The target is a tail assembly chaperone from Bacillaceae.

Target sequence: MSDMATYKKVKINGEDHILKYGFNAISDLEAYYDKGIWTIINEERMGFNLIRTILWAGMLWNNPQLKVHHVGQLLEKEMEENEEFDFTTVQQTTLEALIESKAMKLLSKKAKGDDPKN

Starting nanobody, numbered sequentially along the chain: EVQLVESGGGLVQPGGSLRLSCAASGRTSSLNAMAWFRQAPGQEREFVAGIILSLGYNLYADSVRGRFTNSRDNSKNTLYLQMNSLRAEDTAVYYCAAGTVPYVLLGREASDFDYWGQGTLVTVSS

In silico complex, binder last:
């Protein structure tokens, strides 16, 4: 098998959490909102809940019992205990991990190919 | 209907900087993709940078990563492109493009974008 693509990491409470957005992660995100991924991106309000939920989906591969609320608790602890914590960096890394994932690129090609104009 | 108007192009020396603006007006509420493309003479339009508006997520072509930065002013529906460390190969007409679906930004093909500005010329020359 080829080398694994470099996965993005977010550091929370002194530990690196590798984010993976494969078919299961995207499916779990879609199930959470009861919407397709492109609809989630278009319609869900950008804010702590959306980022927390995207982060949660990316962590499930390594912690299948993780709940969205647990991710919130992890972020809150980091914010309380680390004055240098930069949520903007977590937000950007989380979005990059999802949007630039192989799964999202495949889904974008399928969405494009399903467009009646093509 | 959406109208896009670019501004900020001009002549600059290598190593210099320019800031381009793209003002969007009309039925802008349905937009979720905006992008900058550029076209040098005899070349096809090439993707430079883009943004998924709902996420505030920026994408960059490898050739400009680290030198160009998207930003926006939500109150004015304006996308900016800060271009630093300009090189002769950055010389092109820069176009603003927009669309309603974010997946066009992952394909980065000009033909997938619905709305286009008139372009603004950037010349990098000593």
């Amino acid at each position: 098998m080829s080398d694994m693509a470099t996965y993005k990491k977010v550091k929370i409470n002194g530990e690196d959490h590798i984010l993976k957005y494969g078919f299961n992660a995207i499916s779990d995100l879609e199930a959470y909102y009861d919407k397709g991924i492109w609809t989630i991106i278009n319609e869900e309000r950008m804010g702590f809940n959306l980022i927390r939920t995207i982060l949660w989906a990316g962590m499930l591969w390594n912690n299948p019992q993780l709940k969205v609320h647990h991710v919130g608790q992890l972020l809150e602890k980091e914010m309380e205990e680390n004055e240098e914590f930069d949520f903007t960096t977590v937000q950007q890394t989380t979005l990059e991990a999802l949007i630039e994932s192989k799964a999202m690129k495949l889904l974008s090609k399928k969405a494009k190919g399903d467009d009646p104009k093509n | 209907e959406v109208q896009l108007v670019e501004s900020g192009g001009g002549l600059v020396q290598p190593g210099g900087s320019l800031r381009l603006s793209c003002a969007a007006s009309g039925r802008t509420s349905s937009l979720n993709a905006m992008a900058w493309f550029r076209q040098a003479p005899g070349q096809e339009r090439e993707f430079v940078a883009g943004i998924i508006l709902s996420l505030g997520y920026n994408l960059y072509a490898d050739s400009v990563r680290g030198r160009f930065t998207n930003s926006r002013d939500n109150s004015k529906n304006t996308l900016y492109l800060q271009m630093n460390s300009l090189r002769a190969e950055d010389t092109a007409v820069y176009y603003c493009a927009a669309g309603t679906v974010p997946y066009v930004l992952l394909g980065r093909e000009a033909s997938d974008f619905d709305y286009w500005g008139q372009g603004t010329l950037v010349t990098v020359s000593s």

All structures and binding effects here come from computation, not from measurement.

The first candidate carries Y103F in CDR3, where the binder's tyrosine rests against target W38, S108, A111 and K112. Against the target, the Y103F form is predicted to perform worse than the starting nanobody, which remains the working design. Phenylalanine touches the same residues, so the contacts do not explain the loss, though the result suggests that the hydroxyl matters.

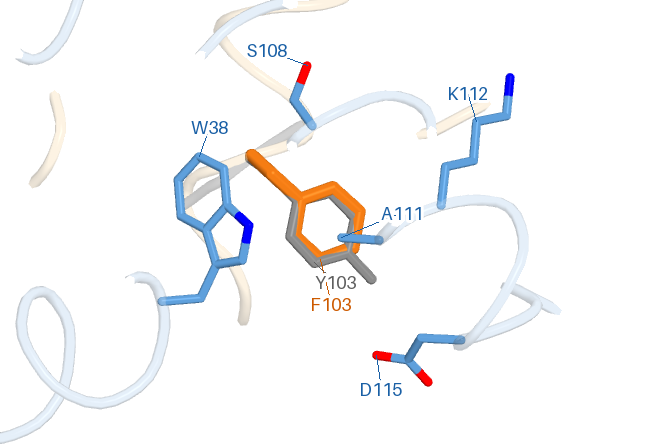
Y103F with target W38, S108, A111, K112 and D115, showing the old side chain in gray, the new one in orange and target residues in blue. In every panel, a dashed line is a polar contact in that particular model; some don't hold up in repeat predictions, and the text doesn't count them.

N32H replaces a CDR1 asparagine that hydrogen bonds to target N42. The computed binding verdict is neutral, and asparagine stays. Histidine lies against N42 without the hydrogen bond. Binder S54 and Y57 pick up target N42 and Q92, respectively, while binder P102 leaves target W38. These gains and losses may cancel out.

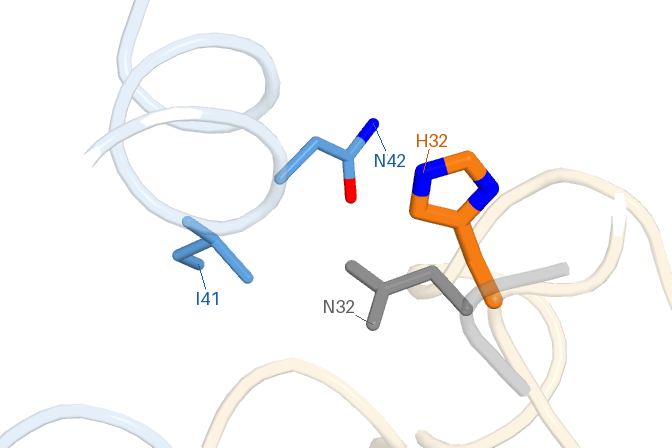
N32H beside target I41 and N42.

G107Q adds a side chain at a CDR3 glycine that has no lasting contact with the target. Versus the working design, G107Q is predicted to bind better, and it is carried forward. Glutamine hydrogen bonds to target S108 and lies along S108 and K109, while binder Y103 gains contact with target D115. The flexible side chain probably spans a gap to the target helix, offering its amide to the serine.

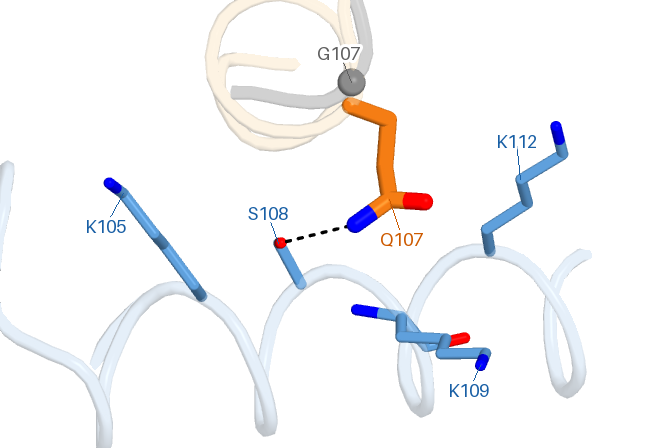
G107Q with target K105, S108, K109 and K112.

P102H alters a CDR3 proline that sits against target W38, I41 and N42 in the working design. The computed outcome is negative for binding, so proline is retained. Histidine keeps only W38, although binder S54 now touches target N42. The compact proline ring likely fits this largely nonpolar helical patch better than a polar imidazole, and it may also hold the loop in shape.

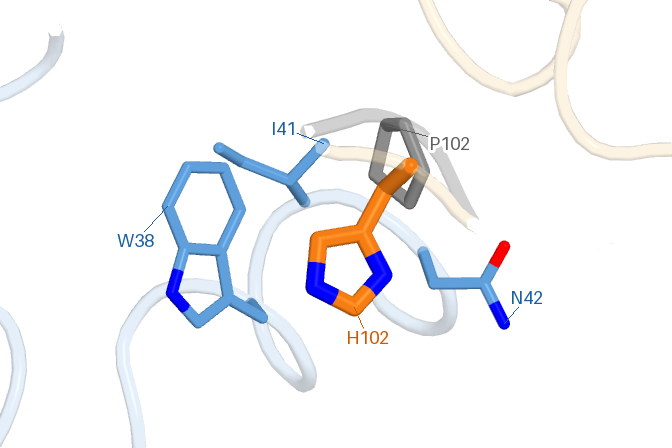
P102H near target W38, I41 and N42.

D112E lengthens a CDR3 aspartate that leans on target K112, forms a salt bridge with it, and makes a backbone hydrogen bond to target K117. The predicted verdict is a loss, and the substitution is dropped. Glutamate preserves the packing and salt bridge but not the bond to K117. Binder Y103 also loses its contact with target K112 and its packing and hydrogen bond with target D115. With charge unchanged, the extra methylene appears to disturb the local geometry.

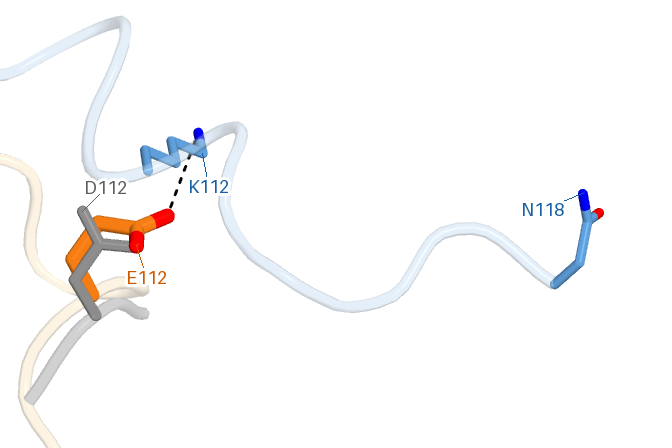
Binder substitution D112E with target K112 and N118.

A33S adds a hydroxyl to a CDR1 alanine with no persistent target partner. The variant's modelled affinity seems about the same as that of the working design, which keeps alanine. Serine finds no partner either, and binder Y103 loses its packing against target D115 at no evident cost. A small change away from the contact surface presumably has little to act on.

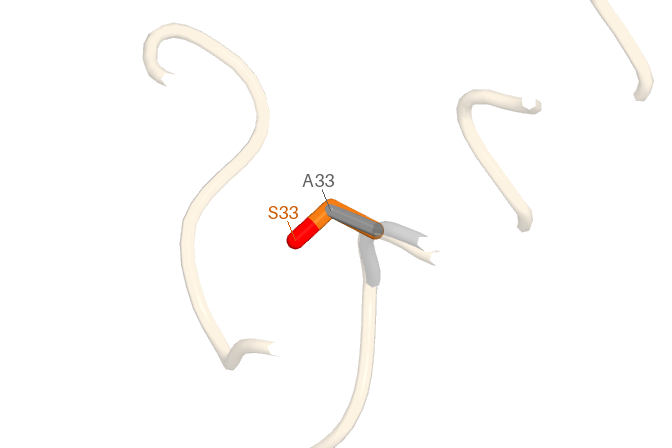
A33S, with no target residue close enough to be drawn.

L55Y enlarges a CDR2 leucine nestled among target I41, M46, L95 and I99. Against the target, this form is predicted to perform far worse than the working design, and leucine stays. The candidate cannot be placed reliably on the target, so there are no new contacts to interpret. A plausible reason is that this hydrophobic cluster accommodates a branched aliphatic group but not a longer ring with a polar tip.

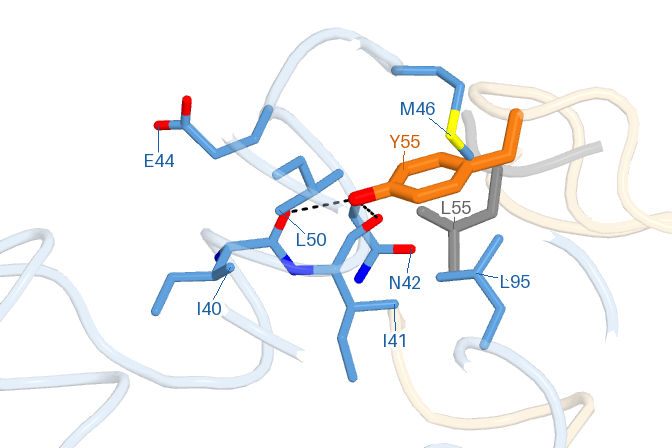
L55Y with target I40, I41, N42, E44, M46, L50 and L95.

L106I moves the branch point of a CDR3 leucine that touches target I99, M104 and S108. The predicted verdict on binding is neutral, leaving the working design unchanged. Isoleucine keeps those neighbors and adds target W38 and K105, while binder Y103 gains a hydrogen bond to target N118. Either aliphatic isomer appears to cover this surface adequately, and additional contacts need not mean a better design.

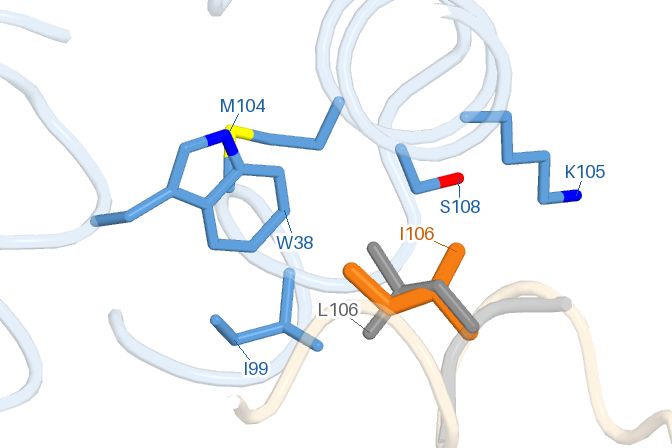
L106I among target W38, I99, M104, K105 and S108.

S54H replaces a CDR2 serine that hydrogen bonds to the backbone of target I41. Versus the working design, S54H is expected to bind worse, and it is set aside. Histidine instead touches target N42, E43 and E44 and bonds to the E44 backbone. Binder N32 gains packing against target N42, but binder L55 loses target M46. The new contacts probably fail to repay the loss of the short serine's hydrogen bond and some neighboring hydrophobic packing.

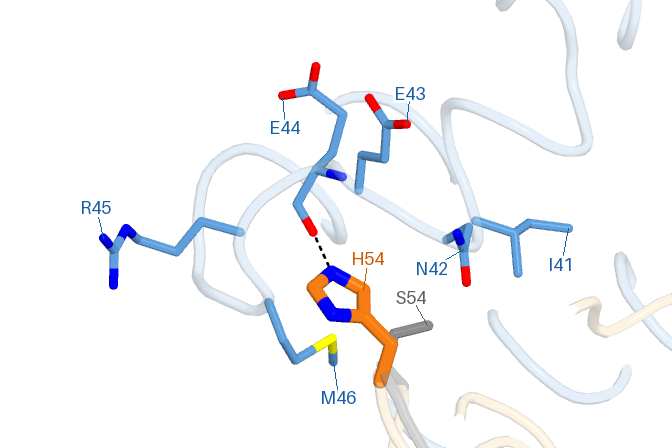
S54H alongside target I41, N42, E43, E44, R45 and M46.

D114Q removes the charge from a CDR3 aspartate that forms a salt bridge with target K117. Computed against the working design, the outcome is flat for binding, and aspartate remains. Glutamine makes no stable contact with the target. The lost ion pair may be worth little because K117 lies in a loop, where mobility and competition from water can weaken such interactions.

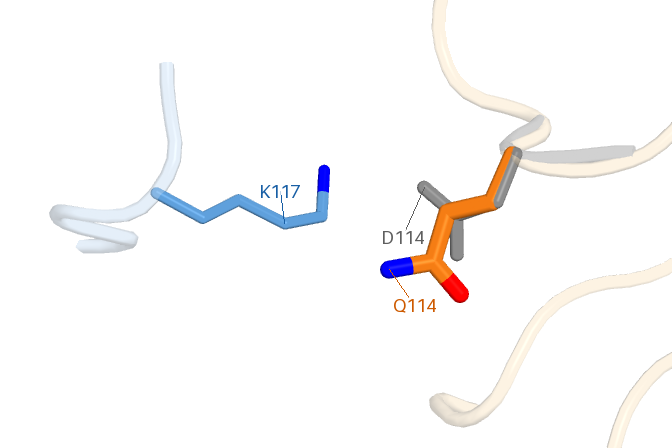
D114Q and target K117.

Y57F removes the hydroxyl from a CDR2 tyrosine that lies across target L95, E96, I99 and E100 and hydrogen bonds to E100. The prediction shows neither gain nor loss, so tyrosine is kept. Phenylalanine gives up E100, retains the other neighbors and reaches target Q92. Ring packing along this helix seems to matter more than the hydrogen bond.

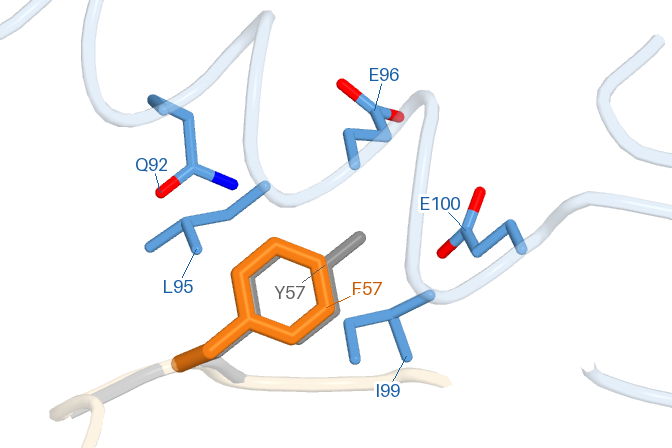
Y57F with target Q92, L95, E96, I99 and E100.

Q107Y exchanges the adopted CDR3 glutamine, which hydrogen bonds to target S108 and touches S108 and K109. The variant's predicted affinity is far lower than that of the working design, and glutamine stays. Tyrosine rests against target K109 and K112 but no longer engages S108. Since glycine also lacks that interaction, the benefit of glutamine likely comes from a well-placed amide more than from added bulk.

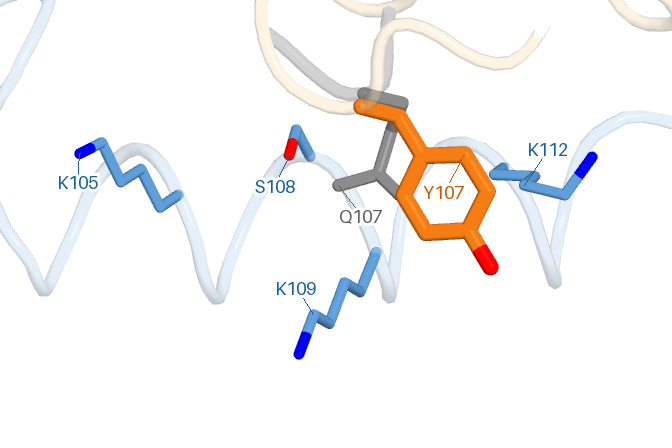
Q107Y near target K105, S108, K109 and K112.

V101Q puts a longer, polar side chain in place of a CDR3 valine that makes no regular target contact. Against the target, the V101Q form is predicted to perform better, and it becomes the working design. Glutamine only grazes target N42, too little to explain the gain. It may suit an exposed position or influence the loop that presents binder P102 and Y103, but this is conjecture.

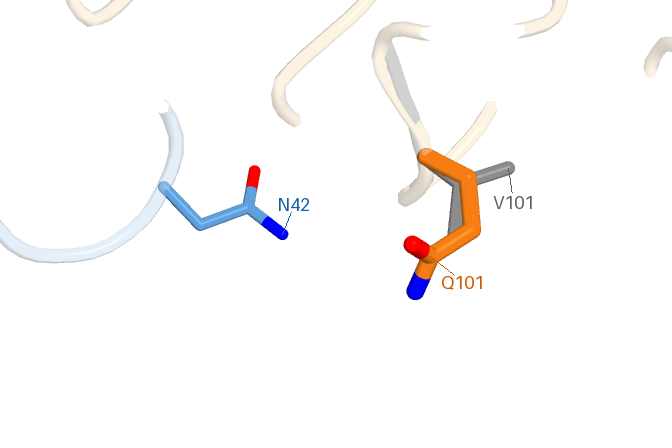
V101Q and target N42.

Y103L removes the CDR3 aromatic ring, whose residue now contacts target W38, S108, A111, K112 and D115 and hydrogen bonds to D115 and N118. The computed binding verdict is strongly unfavorable, and tyrosine is retained. Leucine reaches only W38. Binder Q107 loses target K109 and shifts its hydrogen bond to the backbone of target S108, while binder D112 stops packing against target K112. Together with the milder loss for Y103F, this suggests that the ring organizes the surrounding contacts and the hydroxyl adds a further benefit.

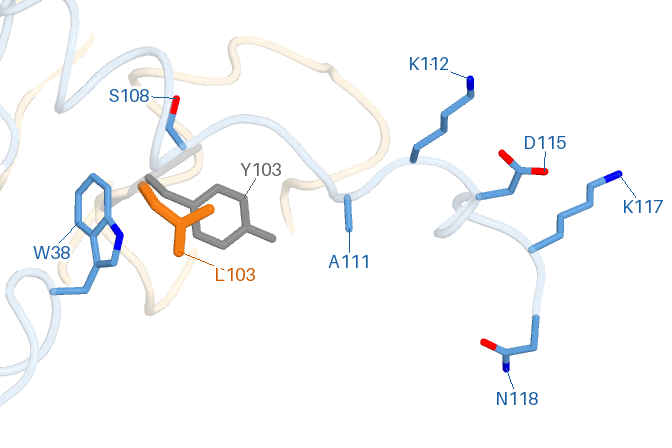
Y103L with target W38, S108, A111, K112, D115, K117 and N118.

I52W introduces an indole at a CDR2 isoleucine that touches target I99. Versus the working design, I52W is predicted to bind far worse, and it is discarded. Tryptophan keeps I99, reaches target W38 and I41, and hydrogen bonds to target N42. However, binder N32 loses its own bond to N42, and binder P102 loses I41 and N42. The large ring apparently crowds out neighbors that already fit this surface.

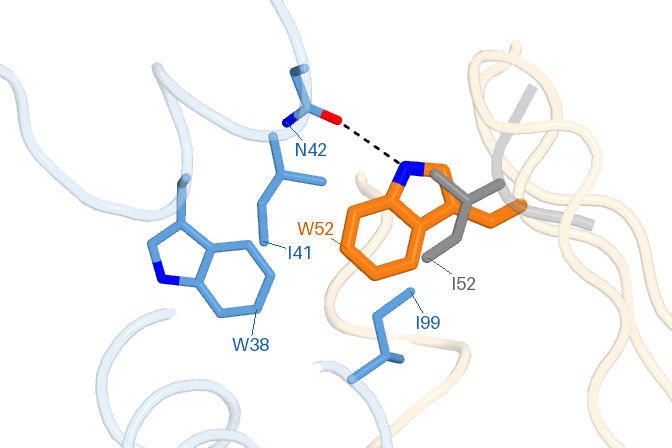
I52W among target W38, I41, N42 and I99.

D112K reverses the charge of the CDR3 aspartate that packs and pairs with target K112 and makes a backbone hydrogen bond to target K117. The computed outcome is strongly negative for binding, and the working design stands. No dependable model of the complex emerges, so the new contacts are unknown. Repulsion between the introduced lysine and the target's lysines is a likely cause, and D112E suggests that extra length is also unwelcome.

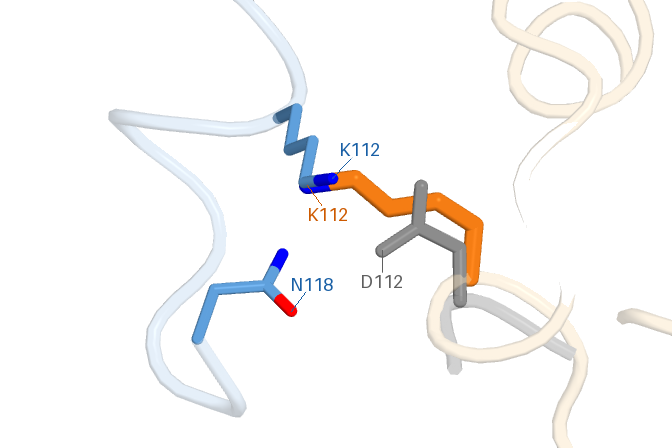
The binder's D112K variant laid onto the earlier design's pose, with target K112 and N118.

The best design overall is V101Q/G107Q. It is predicted to bind far better than the starting nanobody, and its interface is modelled with confidence.

Final sequence: EVQLVESGGGLVQPGGSLRLSCAASGRTSSLNAMAWFRQAPGQEREFVAGIILSLGYNLYADSVRGRFTNSRDNSKNTLYLQMNSLRAEDTAVYYCAAGTQPYVLLQREASDFDYWGQGTLVTVSS

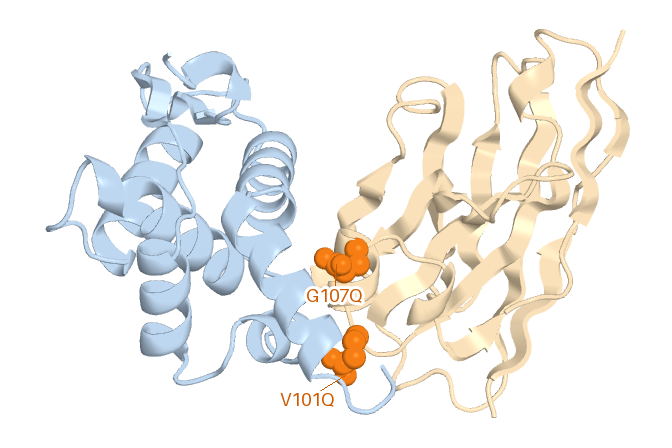
The whole final complex, with the target in pale blue, the binder in pale orange and the V101Q/G107Q side chains as orange spheres.

The predictions favor a binder that covers this target's hydrophobic helical surface with closely fitting side chains. In CDR2, that means aliphatic I52 and L55, with the leucine set among target I41, M46, L95 and I99, and a small S54 that bonds to the target backbone. In CDR3, it means compact P102 against target W38 and I41, tyrosine at 103 for both ring and hydroxyl, glutamine at 107 to engage target S108, and a short acidic residue at 112 facing target K112. Glutamine is also preferred to valine at binder position 101, for reasons the contacts leave open.

There is more freedom at binder position 57, which accepts tyrosine or phenylalanine, and at 106, which accepts leucine or isoleucine. N32H, A33S and D114Q are likewise tolerated. The predictions argue against bulky rings at binder positions 52, 54, 55, 102 and 107, against removing the hydroxyl or ring at 103, and against lengthening the side chain or reversing its charge at 112.